Mutating a nanobody against a DUF86 protein

The target is a DUF86 domain-containing protein from Actinomycetes.

Target sequence: MTADDKVSRLLDDLASIAQDAAHVVSLGEEAYLADDPQGRLLRNAGERIVIKVSTVVERLPQAFKDAHPEVEWLKIQRMRNLIAHHYDKVQADFVWATLRGRIPELTRQVKDS

Starting nanobody sequence: EVQLLESGGGEVQPGGSLRLSCAASGFTISSYLMSWYRQAPGKQREWVSTIFRDGGTDYAESVKGRFTISRDNAKNTLYLQMSSLRAEDTAVYYCAREGFSVSGSWGYDVDVWGQGTLVTVKP

Computed backbone of the complex, before any changes:
């Protein structure tokens, strides 16, 4: 696999993950934050989605990351540990904002360069 | 008033060790993400290590295996144990409290900085 093929596959993965994030967001913030079984499932899915983004970012070549200096690469990579060490309501609001805003922005940033 | 005050910096030979301390006042450090950052002359400030509220830790790749972040909740103090020091570790080291980003940034951003302590690793 060439370096260009590897990057292309990782970006395709990111686009797929972003579609999952958009679906979770489409179900609404009230449902996402609800203290019930559906809310718990949505929050688990949202956390997993963010972890998957962090994993894709970790695998991207440094040369690619250097070409996109506007992206907060280190912070994205840190997200996996932030999620692993926090499970309270404050974290849920933070994950929601990431699904709604940060993930779509990232996909635009890497596509348009 | 919320304050962070670093100490323990100094000069050290390559391969040497130092322990940095950061005394926190005006808040409880175990309630926040606490981090160390560093800034070498002419370079951007870079993240070094974080300790999470539950006690878990994370490190920049350049310092993994050589640096250890820890805290003493009774003394409200954050530590950075540095070992196997190299010339490229020369920098001003900053203690930082991280909070939820209000700017739409990924993750958490630093909301309180210490004044820094200089670590110089002699050539």
């Amino acid at each position: 696999m060439t370096a260009d093929d590897k990057v292309s596959r990782l970006l395709d993965d990111l686009a797929s993950i972003a579609q999952d994030a958009a679906h979770v967001v489409s179900l609404g913030e009230e449902a996402y934050l609800a203290d019930d079984p559906q809310g718990r499932l949505l929050r688990n899915a949202g956390e997993r989605i963010v972890i998957k983004v962090s994993t894709v970012v970790e695998r991207l070549p440094q040369a690619f990351k250097d070409a996109h200096p506007e992206v907060e690469w280190l912070k994205i990579q840190r997200m996996r540990n932030l999620i692993a060490h926090h499970y309270d309501k404050v974290q849920a609001d933070f994950v929601w904002a990431t699904l709604r805003g940060r993930i779509p922005e990232l996909t635009r940033q890497v596509k348009d360069s | 008033e919320v304050q962070l005050l670093e100490s323990g910096g100094g000069e050290v030979q390559p391969g040497g060790s130092l322990r940095l301390s950061c005394a926190a006042s005006g808040f409880t450090i175990s309630s926040y993400l606490m981090s160390w950052y560093r800034q070498a002359p002419g370079k951007q400030r870079e993240w070094v290590s974080t300790i999470f509220r539950d006690g878990g830790t994370d490190y920049a790749e350049s310092v993994k295996g050589r640096f250890t972040i820890s805290r003493d909740n009774a003394k409200n103090t954050l530590y950075l144990q540095m070992s196997s020091l190299r010339a490229e570790d020369t920098a001003v080291y900053y203690c930082a409290r991280e909070g939820f980003s209000v700017s739409g940034s990924w993750g958490y951003d630093v909301d309180v900085w210490g004044q820094g302590t200089l670590v110089t690793v002699k050539p």

All structures and binding outcomes here come from prediction, and none has been measured.

1. The variant F52→S, in the nanobody's CDR2, has reduced predicted binding compared with its parent, the starting design. In the parent, the phenyl ring lies against the target's N81, L82 and H85, at the end of a helix. With serine, no reliable bound structure emerges. A small polar side chain probably cannot cover the surface that the ring buries, and F52 stays.

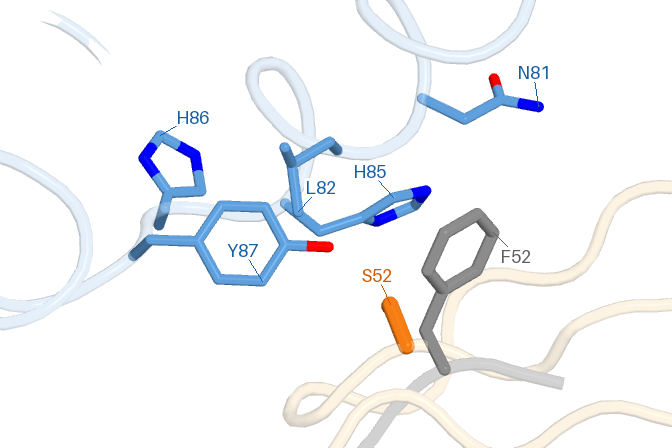
F52→S beside target residues N81, L82, H85 and H86, with the old side chain in gray, the new one in orange and the target's residues in blue. Each close-up shows one of several predicted models, with close polar atoms joined by dashes; the description keeps to bonds found in a majority of the models.

2. With W106→D in CDR3, the modelled interface deteriorates sharply. The parent's tryptophan nestles among the target's E72, K75, I76, M79, T98, R102, I103 and L106, and its backbone hydrogen-bonds to E72. The variant cannot be placed on the target with confidence. Much of this pocket is nonpolar, so aspartate would be expected both to leave a cavity and to pay for burying a charge. The parent is kept.

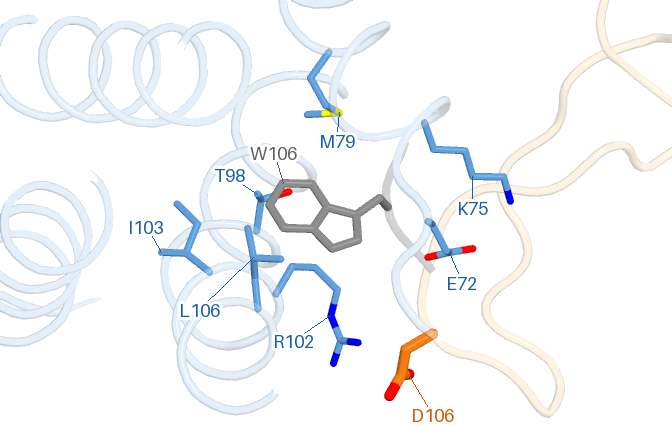
W106→D, laid onto the parent's pose, among target residues including M79, T98, R102, I103 and L106.

3. R53→G, in CDR2, leaves predicted binding essentially unchanged. The arginine forms a salt bridge with the target's D88, and it both touches and hydrogen-bonds to H86 in the same loop. Glycine gives these up and makes a backbone hydrogen bond to target Y87, while the nanobody's W106 loses its packing against target E72. Salt bridges exposed to water often add little net stability, which may explain the tolerance. The mutation is not carried forward.

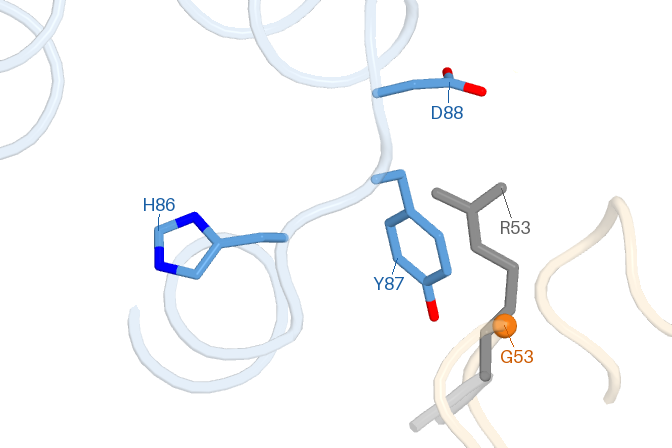
R53→G next to the target's H86, Y87 and D88.

4. Mutation G56→R, also in CDR2, reduces predicted binding. The glycine only grazes the target's H85, and the arginine variant yields no dependable complex to inspect. A long, charged side chain may crowd this edge of the interface, although the contacts do not establish the cause. G56 is retained.

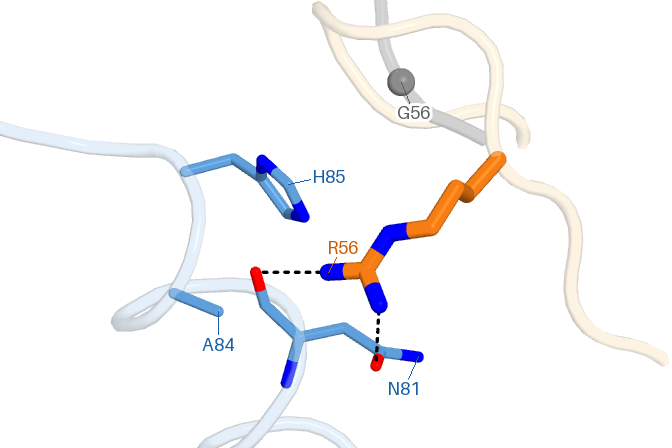
G56→R near target residues N81, A84 and H85.

5. When CDR2 carries T50→I, the modelled interface deteriorates. Threonine hydrogen-bonds to the target's R78. Isoleucine is similarly branched but has no hydroxyl, and its variant has no well-defined binding mode. The likely problem is a nonpolar group facing a charged guanidinium that needs a polar partner. The parent stands.

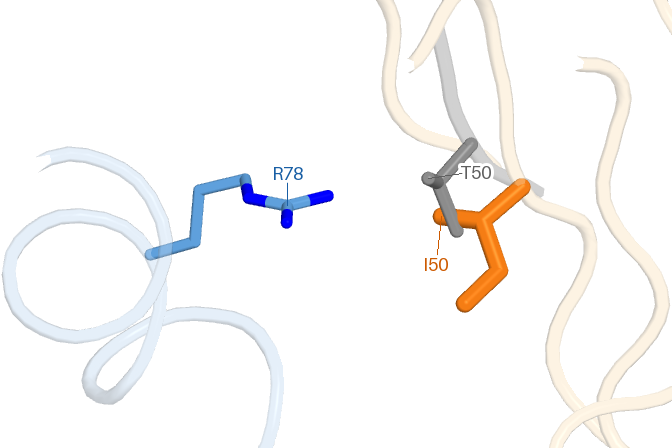
T50→I opposite the target's R78.

6. For F52→L in CDR2, predicted binding is reduced. The parent's ring meets target N81, L82 and H85, whereas the leucine variant's placement is too uncertain to assign contacts. Since leucine and serine both fall short, hydrophobicity alone seems insufficient. The site probably prefers a broad, flat aromatic face, and phenylalanine is kept.

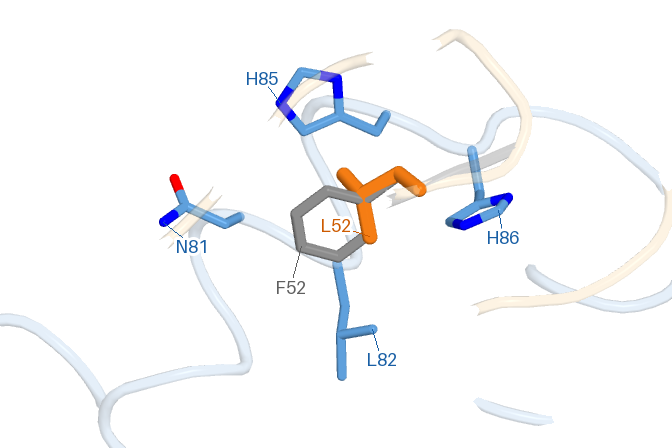
F52→L, superposed on the parent's pose, with target residues N81, L82, H85 and H86.

7. The CDR2 variant G56→A is predicted to bind about as well as the parent. The added methyl group turns a glancing approach to the target's H85 into real packing, without an evident benefit. Taken with the arginine variant, this suggests room for a small side chain but not for a long, charged one. Alanine is not adopted.

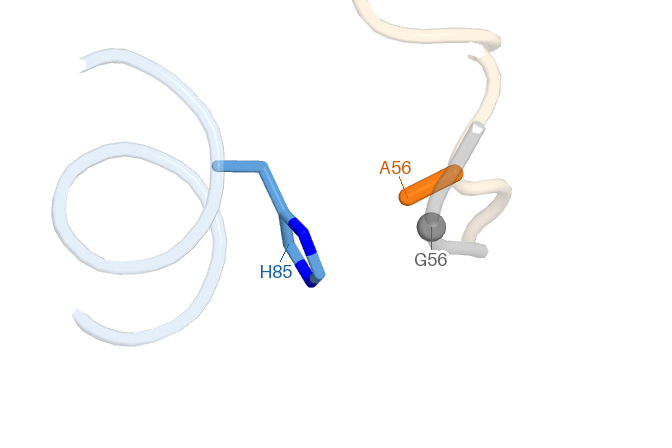
G56→A alongside the target's H85.

8. After D58→S in CDR2, predicted binding is reduced. Aspartate rests against the target's N81 and hydrogen-bonds to it, while the serine variant gives no trustworthy bound arrangement. Serine can also form hydrogen bonds, but it is shorter and uncharged, so it may fail to reach the amide or hold it as well. D58 remains.

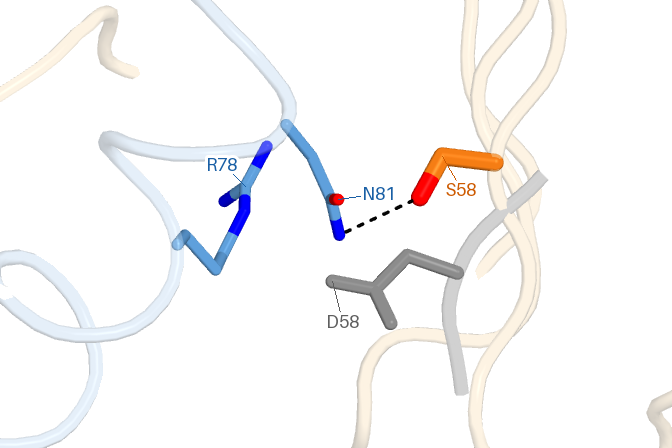
D58→S with target residues R78 and N81.

9. Y108→N, in CDR3, makes the modelled interface deteriorate. The tyrosine leans on the target's L82, pairing an aromatic ring with an aliphatic side chain. With asparagine, the position of the nanobody becomes uncertain. A small polar amide is presumably a poor cover for leucine, and the parent is again retained.

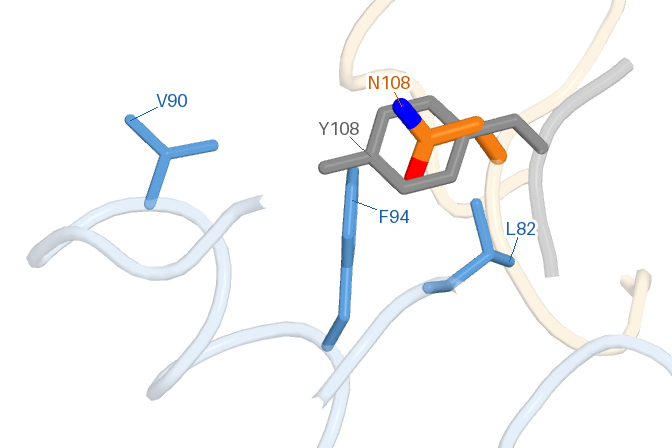
Y108→N near the target's L82, V90 and F94.

10. With T50→E in CDR2, predicted binding is improved. The hydrogen bond to the target's R78 becomes a salt bridge, and this charge pairing plausibly explains why glutamate helps where isoleucine hurts. CDR3 also shifts: its V102 now touches target A97, and its S105 and Y108 lie against target K75. In exchange, nanobody F100 leaves target F94, and the hydrogen bonds from S105 to target K75 and from the W106 backbone to target E72 disappear. This variant becomes the parent.

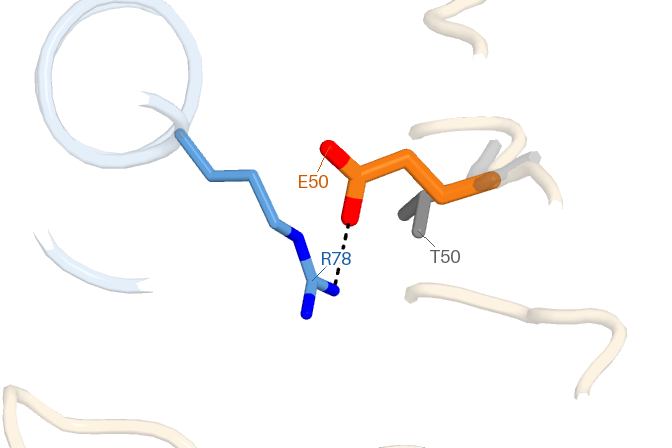
T50→E opposite the target's R78.

11. Adding G107→Y in CDR3 improves the modelled interface. Glycine scarcely reaches the target's F94, whereas tyrosine spreads along a target helix over K75, R78, M79 and L82. The ring probably fills vacant space, covering both hydrophobic residues and the aliphatic stems of lysine and arginine. Elsewhere, nanobody F100 trades target L82 for V90, W106 reaches target V53, and V102 parts from target A97. The nanobody's S105 returns from packing against target K75 to hydrogen-bonding with it. The parent is now T50→E/G107→Y.

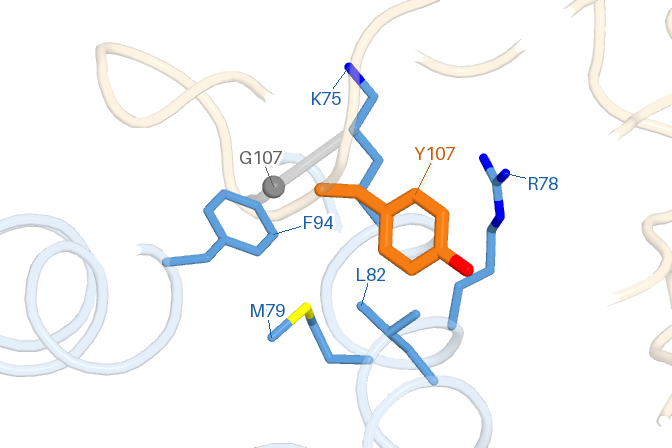
G107→Y with target residues K75, R78, M79, L82 and F94.

12. Under R53→K in CDR2, the modelled interface holds about level. The parent's arginine forms a salt bridge with target D88, but lysine, despite sharing its charge, finds no lasting contact. As with glycine, losing the bridge has little effect, so this pairing appears dispensable. The parent keeps R53.

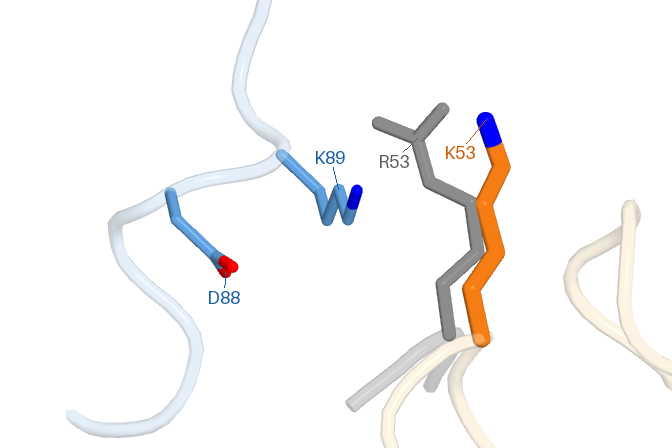
R53→K near the target's D88 and K89.

13. F52→S, now made in the CDR2 of the T50→E/G107→Y parent, greatly reduces predicted binding. The ring's packing against target N81, L82 and H85 gives way to faint contact with L82 and H86. The nanobody's nearby D54 also loses its hydrogen bond and packing with target H85. This suggests that phenylalanine both buries surface and holds its neighbors in position. The mutation is discarded.

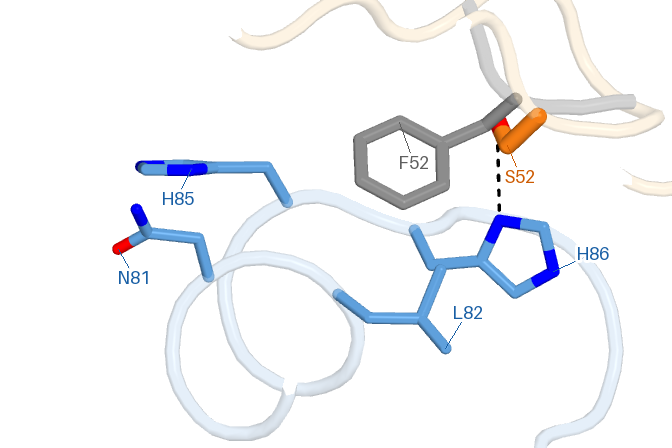
F52→S beside the target's N81, L82, H85 and H86.

14. For the CDR3 mutation F100→P, the modelled interface improves. Phenylalanine contacts the target's V90, D93 and F94, and the smaller proline keeps V90 and F94. Meanwhile, the nanobody's L33 in CDR1 and F52 in CDR2 settle against target H86, and the L33 backbone gains a hydrogen bond to it. Proline may stiffen CDR3 or let the nanobody sit closer, but the contacts cannot separate these explanations. The parent becomes T50→E/F100→P/G107→Y.

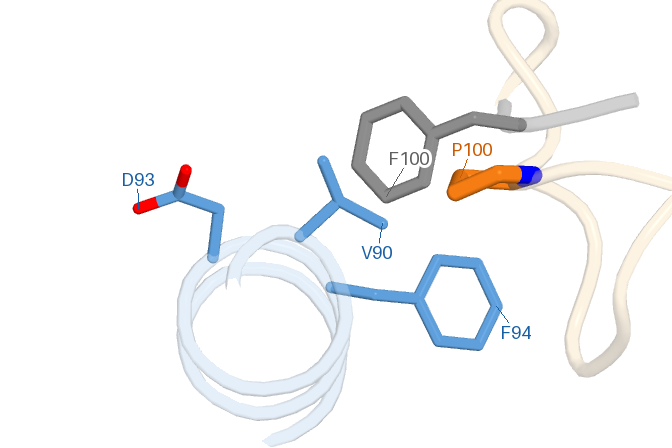
F100→P with target residues V90, D93 and F94.

15. When E50→I is introduced into CDR2, predicted binding is strongly reduced. The mutation removes the carboxylate that pairs with target R78, and no convincing complex is obtained. The variants at this position fit a simple reading: the arginine favors an opposite charge, accepts a neutral hydrogen-bond partner and is poorly served by hydrocarbon. E50 stays.

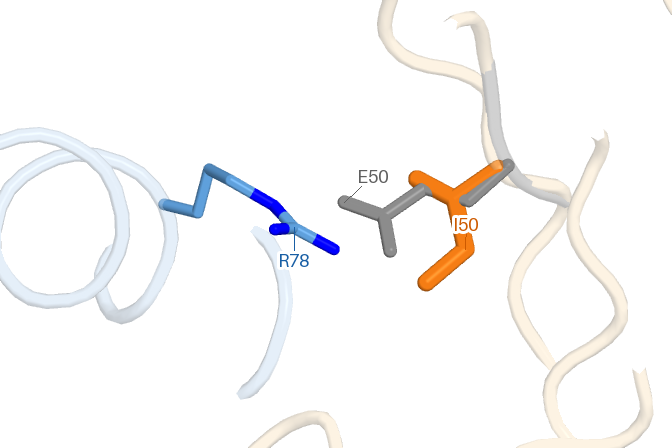
E50→I, laid onto the parent's pose, opposite the target's R78.

16. Y107→V, in CDR3, causes the modelled interface to deteriorate severely. Valine still touches the target's K75, R78 and M79, but it misses L82. Farther away, the nanobody's L33 and R53 lose their backbone hydrogen bonds to target H86, and L33 no longer lies against it. Tyrosine's reach may help seat the whole nanobody, or branched valine may distort the loop. Y107 is retained.

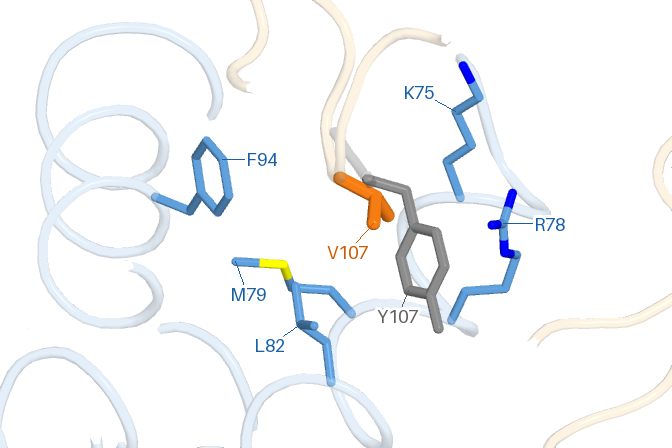
Y107→V with target residues K75, R78, M79, L82 and F94.

17. With S101→G in CDR3, predicted binding is practically unchanged. Serine only brushes the target's F94, and glycine has no persistent contact. Nanobody R53 gains contact with target Y87, while G104 loses its backbone hydrogen bond to target R102 and Y108 moves off target H86. The serine side chain seems to contribute little, and the parent is kept.

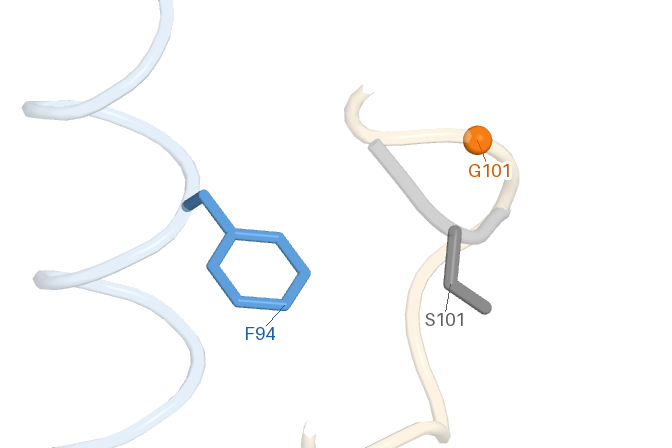
S101→G near the target's F94.

The best design overall is T50→E/F100→P/G107→Y. Its predicted binding is greatly improved over the starting nanobody, and its interface is modelled with confidence.

Final sequence: EVQLLESGGGEVQPGGSLRLSCAASGFTISSYLMSWYRQAPGKQREWVSEIFRDGGTDYAESVKGRFTISRDNAKNTLYLQMSSLRAEDTAVYYCAREGPSVSGSWYYDVDVWGQGTLVTVKP

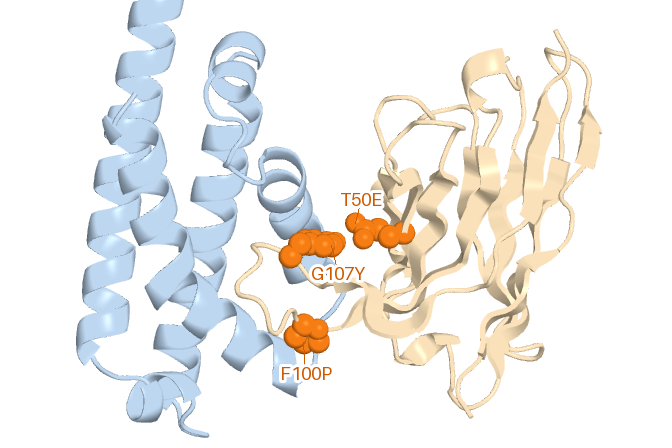
The whole final complex, with the target in pale blue, the nanobody in pale orange and the mutated side chains E50, P100 and Y107 as orange spheres.

Against this target, the predictions favor large aromatic side chains at the center of the interface. The nanobody's W106 fills the pocket around target I76, I103 and L106, and its Y107 spans the target helix from K75 to L82. Nanobody F52 covers target N81, L82, H85 and H86, and Y108 adds further cover for L82. At nanobody position 100, compact proline is preferred to phenylalanine against target V90 and F94.

Around these residues, the predictions favor matched polar partners: glutamate at nanobody position 50 for target R78, and aspartate at 58 for target N81. The final model also pairs nanobody L33 with target H86, W47 with L74 and R78, D54 with H85, and D109 with K75, although no variant tests those positions. Nanobody positions 53 and 101 tolerate the replacements tried, and 56 accepts glycine or alanine. For predicted binding, the changes to avoid are swapping the aromatics at 52, 106, 107 or 108 for smaller side chains, placing a nonpolar residue at 50, shortening D58 to serine, and putting a long, charged side chain at 56.